# Substitutions in a minibinder against a Bacteroidia nucleotidyltransferase domain-containing protein

The target was a nucleotidyltransferase domain-containing protein from Bacteroidia: MNRQHINDLDNEIVKRLKPLKPLRIILFGSYAYGTPTDNSDIDICIVMEKVKSKIEEKRKARKLLKGLPIAKDILIPSKSEYDFYKDEFGSVYMDIDKKGKLLWSNT

The starting minibinder, of 85 residues, was: SREEREERELQAASIAELEAQLLDLIRAGEFSSSRAQEVFDELMDRMSPEERRRFGREVAAEFRAHKVPGQREQDEMVEFLQRAR

The predicted pose of the binder on its target:
Amino acid sequence: MNRQHINDLDNEIVKRLKPLKPLRIILFGSYAYGTPTDNSDIDICIVMEKVKSKIEEKRKARKLLKGLPIAKDILIPSKSEYDFYKDEFGSVYMDIDKKGKLLWSNT
Amino acid sequence: SREEREERELQAASIAELEAQLLDLIRAGEFSSSRAQEVFDELMDRMSPEERRRFGREVAAEFRAHKVPGQREQDEMVEFLQRAR
């Protein structure tokens, strides 16, 4: 996990997502990994203890983030899903775990 | 701003207009796009459980008719709509 400098936008993202009670908030994709362009999306992975409906949790997250100039690609894995796939070669979760920008962790 | 104009357009549209917009995006293979997500969210804010279940049948029919990739995401959306209470 890459713990880079936390900026004002990063802090705002964390503040807004706290009502979901996430275990971790991690940025991924081109913005987090390297050379963002003017139109680069900021992709967000929100690790949750349990997820009954990914659609509903994603809707909640989009509402909480409304008005921010950020990405629309939101992943909301359960902890068990994240932990299972983070070691799978080629999975998006392996990239997130190794190269993602960790914004916040419950632990 | 463009985001403010798009938000006003979403709020001004009727449920029927938003349904048509989402079905058009499904037909174009764009049901996972940011626009489709915004239209979907506005519909869910306005629709009763009964309207969601009816709409779920329409969405299921569109997915079958157009053979759009992403079967898992399609099934999840249809199930979500049809299980509305």

All structures and binding effects here were computed rather than measured, so read them as predictions.

## Round 1: F80->M

The predicted binding outlook for F80->M was negative. On binder helix 5, F80 had rested against target I55 and E56, and with methionine the binder could not be placed reliably. A flexible chain probably covered that patch less well than a flat ring. The starting design remained the template.

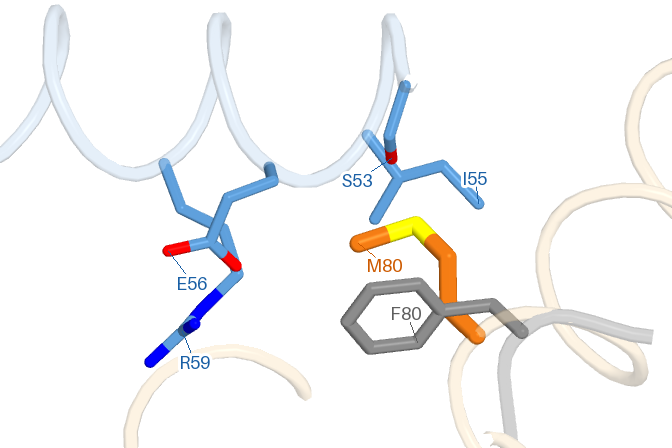
F80->M on the earlier pose near target I55, E56 and R59, with the old side chain gray, the new one orange and target residues blue. Throughout, dashed lines are the polar contacts of just the one model drawn; the text goes by what most predictions agree on, which may be fewer bonds.

## Round 2: S34->N and E38->H

The expected effect of S34->N with E38->H was neither stronger nor weaker binding. Neither helix 3 position had held a steady contact, and the new side chains only grazed target A71 and I70, respectively. The pair was not kept.

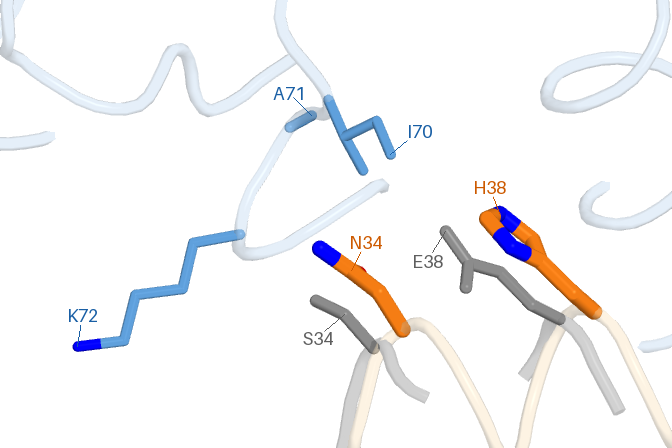
S34->N and E38->H beside target I70, A71 and K72.

## Round 3: E3->Q, H66->A and M77->I

The model suggested that E3->Q, H66->A and M77->I left affinity higher than before. Binder I77 settled against target I55, which methionine had only brushed. Binder Q3 gained a light touch on the target's G67 to P69 loop, while position 66 stayed out of contact. Better hydrophobic packing was a plausible reason, though no substitution was tested alone. All three entered the template.

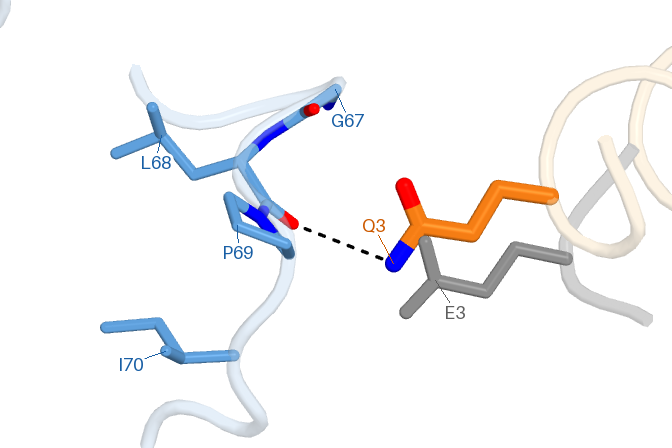
E3->Q beside target G67, L68, P69 and I70.

## Round 4: Q3->E, E7->I and D41->Q

For Q3->E, E7->I and D41->Q, the computed outlook was strongly negative. Binder E7 had formed a salt bridge with target K66, and binder D41 with target R59 and R62. Losing both acids may explain why no convincing complex emerged. The template stood.

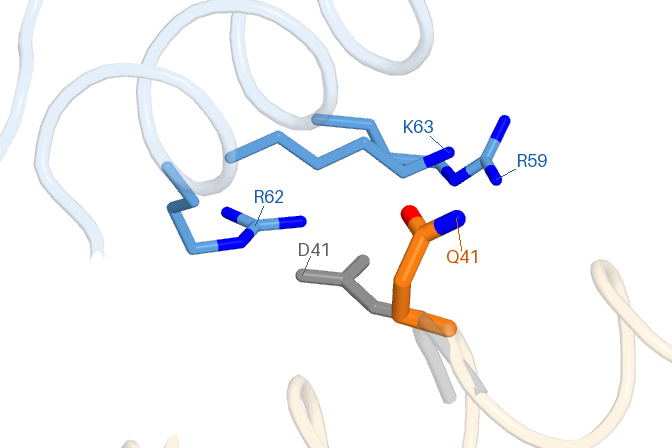
Binder D41->Q on the earlier pose, near target R59, R62 and K63.

## Round 5: D41->W

The predicted effect of binder D41->W was much weaker binding. A bulky, neutral ring replaced the carboxylate that had paired with target R59 and R62, and the binding mode became uncertain. Lost charge, added bulk or both could have been responsible, and the substitution was dropped.

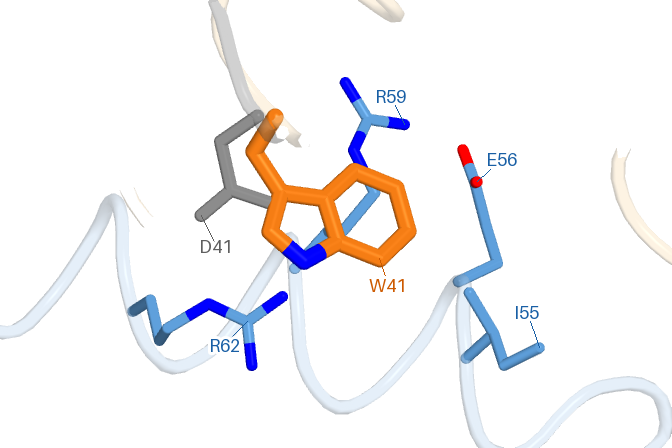
Binder D41->W on the earlier pose, near target I55, E56, R59 and R62.

## Round 6: E7->K, M44->I and E76->L

The model put affinity far below the template's after E7->K, M44->I and E76->L. Binder M44 had leaned on target R59, and E76 had skimmed target I55. Lysine at position 7 may have repelled target K66, the former salt-bridge partner, but there was no dependable pose to check. None was retained.

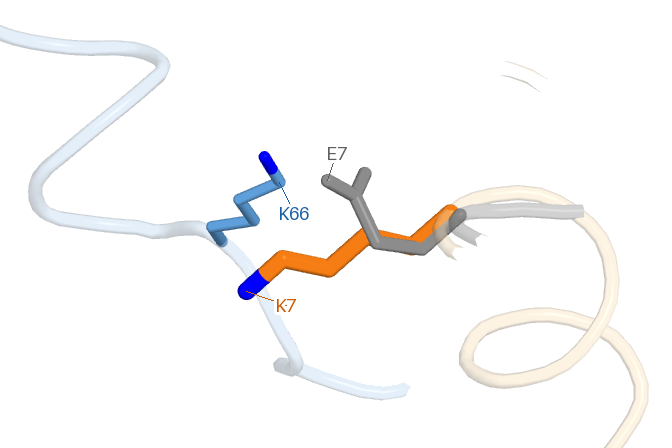
E7->K on the earlier pose, near target K66.

## Round 7: E7->V, F40->E and I77->Y

The modelled outlook for E7->V, F40->E and I77->Y was strongly negative. The set removed the acid facing target K66, put a charge where binder F40 had covered target I55 and R59, and enlarged another neighbour of I55. Any of these could have unsettled the pose, and the template was unchanged.

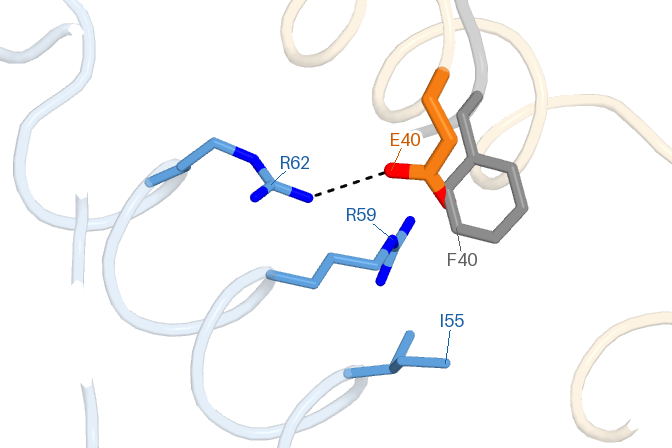
F40->E beside target I55, R59 and R62.

## Round 8: Q3->V, E7->D and D45->Q

Binding was expected to become much weaker with Q3->V, E7->D and D45->Q. Binder D45 had bridged target R59 and K63, and glutamine lacked the charge to do so. The shorter acid at position 7 may also have fallen short of target K66. The variant had no clear docking position and was set aside.

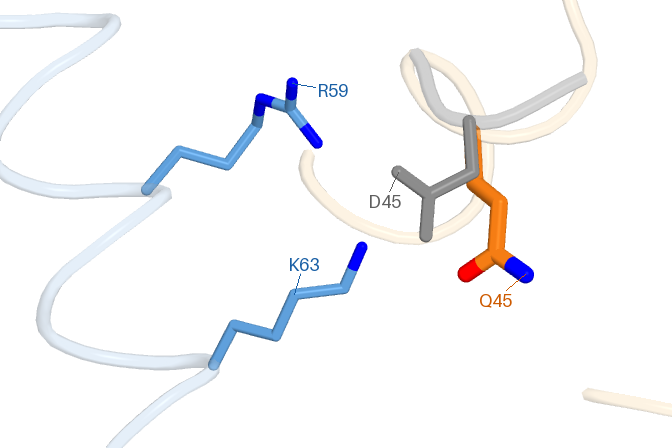
D45->Q beside target R59 and K63.

## Round 9: Q3->E, E38->L, D45->A and I77->L

The model suggested that Q3->E, E38->L, D45->A and I77->L left affinity far lower. The acid serving target R59 and K63 was again missing, and again no trustworthy complex appeared. That cast suspicion on binder position 45, although the side chain against target I55 had also changed shape. Nothing carried forward.

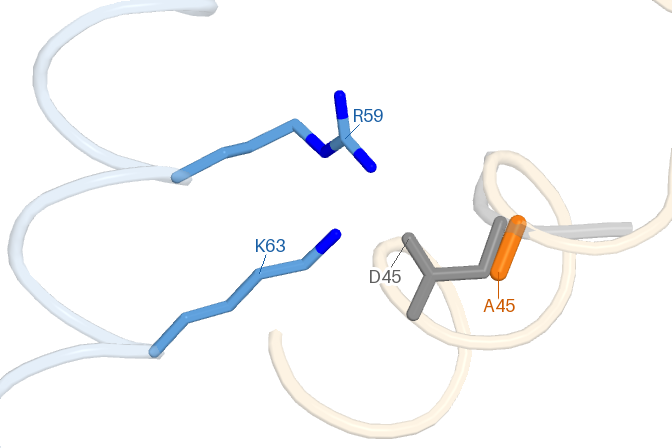
D45->A on the earlier pose, near target R59 and K63.

## Round 10: F80->Y

The predicted outlook for F80->Y was positive. In the template, binder F80 lay against target I55. Tyrosine kept that contact, packed against target E56 too, and hydrogen bonded to target E56 and R59. Given the methionine result, the site seemed to favor an aromatic ring, with a hydroxyl to engage the charged neighbours. Y80 joined the template.

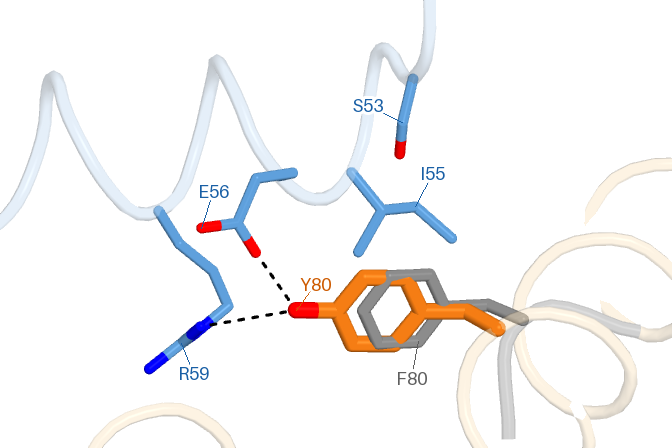
F80->Y beside target S53, I55, E56 and R59.

## Round 11: M44->F, D45->Q and Y80->R

The computed effect of M44->F, D45->Q and Y80->R was much weaker binding. All three binder positions had touched target R59. Removing an acid and adding an arginine probably made its surroundings too positive, though the variant gave no credible pose. It was discarded.

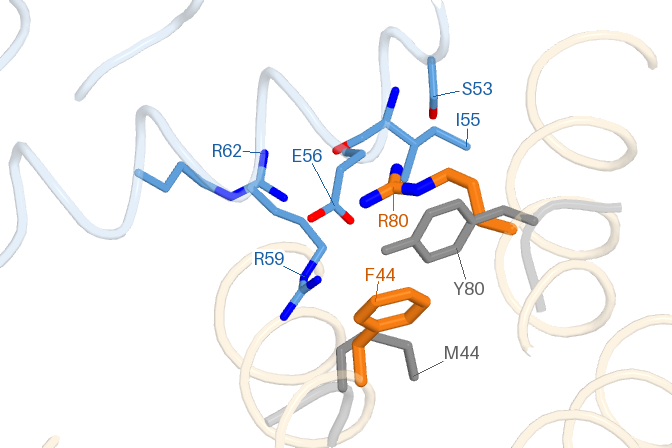
Y80->R and M44->F on the earlier pose, near target I55, E56, R59 and R62.

## Round 12: F40->S

Modelled affinity fell far below the template's with F40->S. The binder's ring had lain across target I55 and R59, and with serine no placement was convincing. As with glutamate earlier, a polar residue presumably could not replace that broad nonpolar surface. F40 stayed.

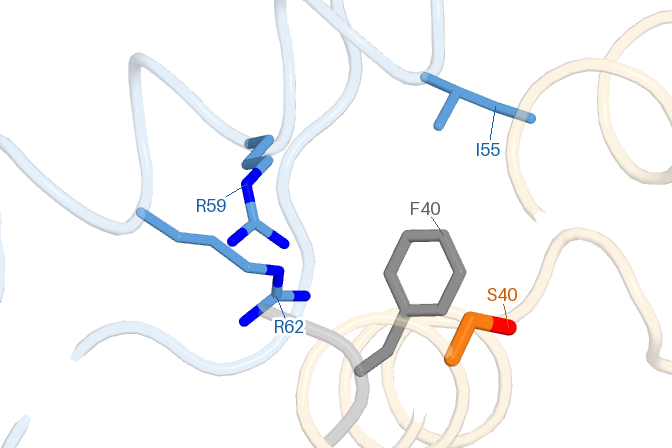
F40->S beside target I55, R59 and R62.

## Round 13: E4->I, E6->F, Q11->E and M44->I

For E4->I, E6->F, Q11->E and M44->I, the predicted outlook was strongly positive. Two previously unengaged helix 1 positions found partners, I4 against target P69 and E11 in a salt bridge with target K66. Binder F6 made no lasting contact, and I44 rested on target R59 as methionine had.

The pose also shifted. Binder R2 gained a hydrogen bond to target N39, and Q3 traded its hydrogen bond to the target L68 backbone for packing on I70 and A71. Binder E7 released target K66, and binder R52 no longer sat near the like charge of target R59. A better seated helix 1 may explain the gain, but credit belonged to the whole set, which entered the template.

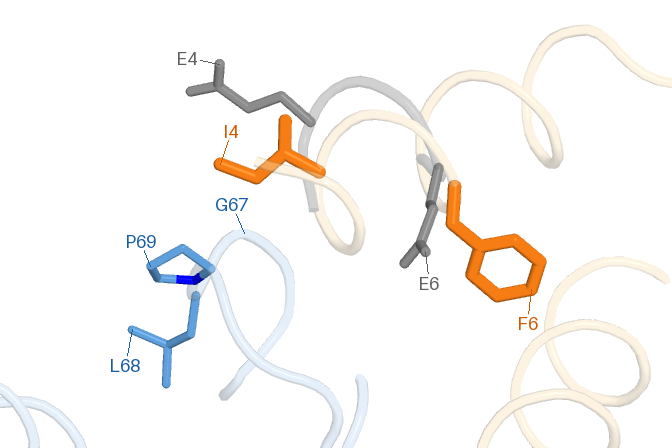
E4->I and E6->F near target G67, L68 and P69, with the old binder laid onto the new pose.

## Round 14: L25->F and Q82->L

The expected effect of L25->F with Q82->L was stronger binding. These positions, on binder helices 2 and 5, had no steady target contact before or after, and binder R52 returned to the vicinity of target R59. The contacts did not explain the improvement. Both substitutions were kept.

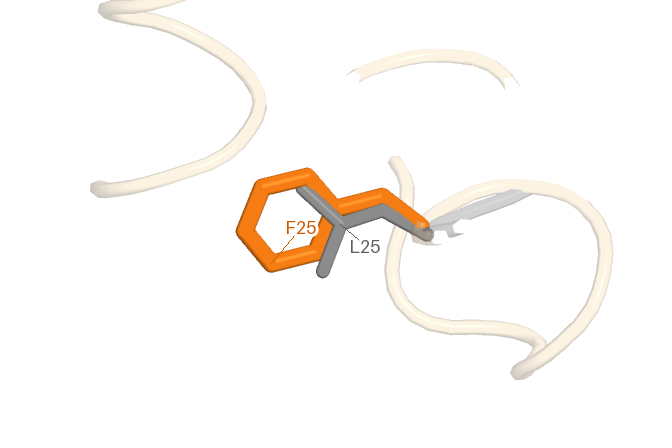
L25->F, with no target residue close enough to draw.

## Round 15: I4->E and S34->E

The model suggested that I4->E and S34->E left affinity far lower. Binder position 4 lost its hold on target G67 and P69, while position 34 exchanged a hydrogen bond to target D41 for packing on target A71. In the shifted pose, binder R2 left target N39, and Q3 left target P69 and I70. Acids plausibly suited neither a proline surface nor a neighbouring aspartate. The template stood.

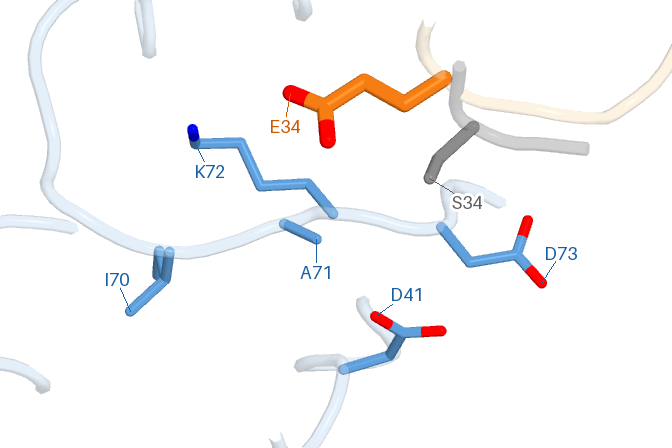
S34->E beside target D41, I70, A71, K72 and D73.

## Round 16: I4->K, E11->F, E76->Q and I77->R

The computed outlook for I4->K, E11->F, E76->Q and I77->R was strongly negative. The binder docked differently: K4 made none of isoleucine's loop contacts, and F11, unable to form the salt bridge with target K66, lay on target S80, E81, F84 and Y85, with a backbone hydrogen bond to Y85. Binder Q76 grazed target E56 instead of I55, which R77 still contacted. The new contacts apparently did not repay the losses, and the set was dropped.

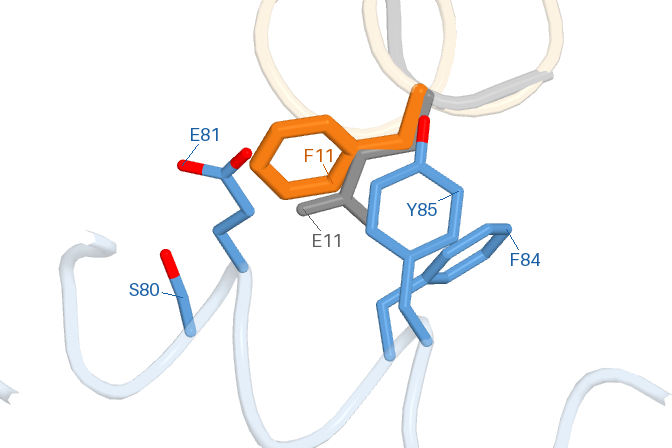
E11->F near target S80, E81, F84 and Y85, with the old binder laid onto the new pose.

## Round 17: R35->P, D45->E and E76->F

Binding was predicted to weaken greatly with R35->P, D45->E and E76->F. Binder R35 had not engaged the target, but proline could have distorted helix 3. Glutamate kept the charge facing target R59 and K63 while altering its reach, and phenylalanine added bulk near target I55. No reliable complex emerged, and none was adopted.

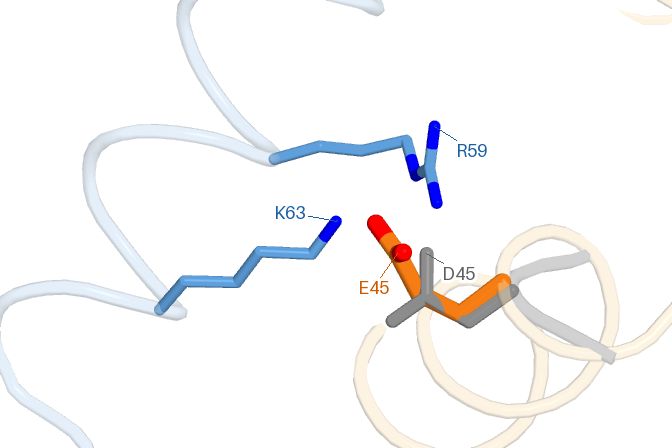
D45->E on the earlier pose, near target R59 and K63.

## Round 18: D41->R

The model placed affinity far lower after binder D41->R. The acid that had paired with target R59 and R62 became a like charge, and the binder found no secure position. Glutamine, tryptophan and arginine all lacked the carboxylate, suggesting that it was what mattered. The template was retained.

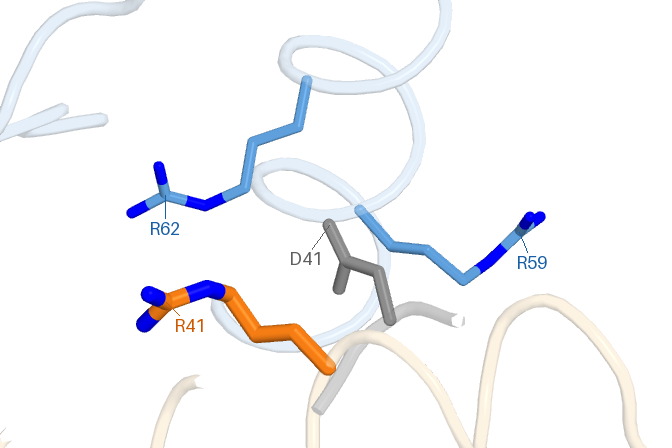
Binder D41->R on the earlier pose, near target R59 and R62.

## The final design and what the target favored

The best design came from round 14 and was predicted to bind far better than the start. It carried E3->Q, E4->I, E6->F, Q11->E, L25->F, M44->I, H66->A, M77->I, F80->Y and Q82->L: SRQIRFERELEAASIAELEAQLLDFIRAGEFSSSRAQEVFDELIDRMSPEERRRFGREVAAEFRAAKVPGQREQDEIVEYLLRAR

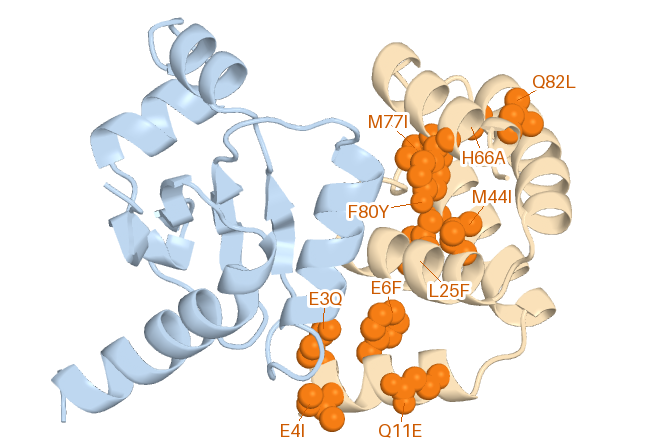
The final complex, with the target pale blue, the binder pale orange and side chains that differ from the start as orange spheres.

The predictions favored a binder that met the target's basic helix with acids: D41 against target R59 and R62, D45 against R59 and K63, and E11 and E42 against K66. Beside these they favored nonpolar packing, with binder F40 and I44 on target R59 and I77 on target I55. Position 80 did best with tyrosine, which both packed and hydrogen bonded. At the target's loops, the favored arrangement had binder Q3 and a hydrophobic I4 along G67 to A71, with binder R2 and S34 hydrogen bonding to target N39 and D41, respectively.

The clearest things to avoid, each seen in single substitutions, were losing the binder's acid at 41 or its aromatic rings at 40 and 80. Combined substitutions argued less directly against replacing D45 or putting a charge at position 4.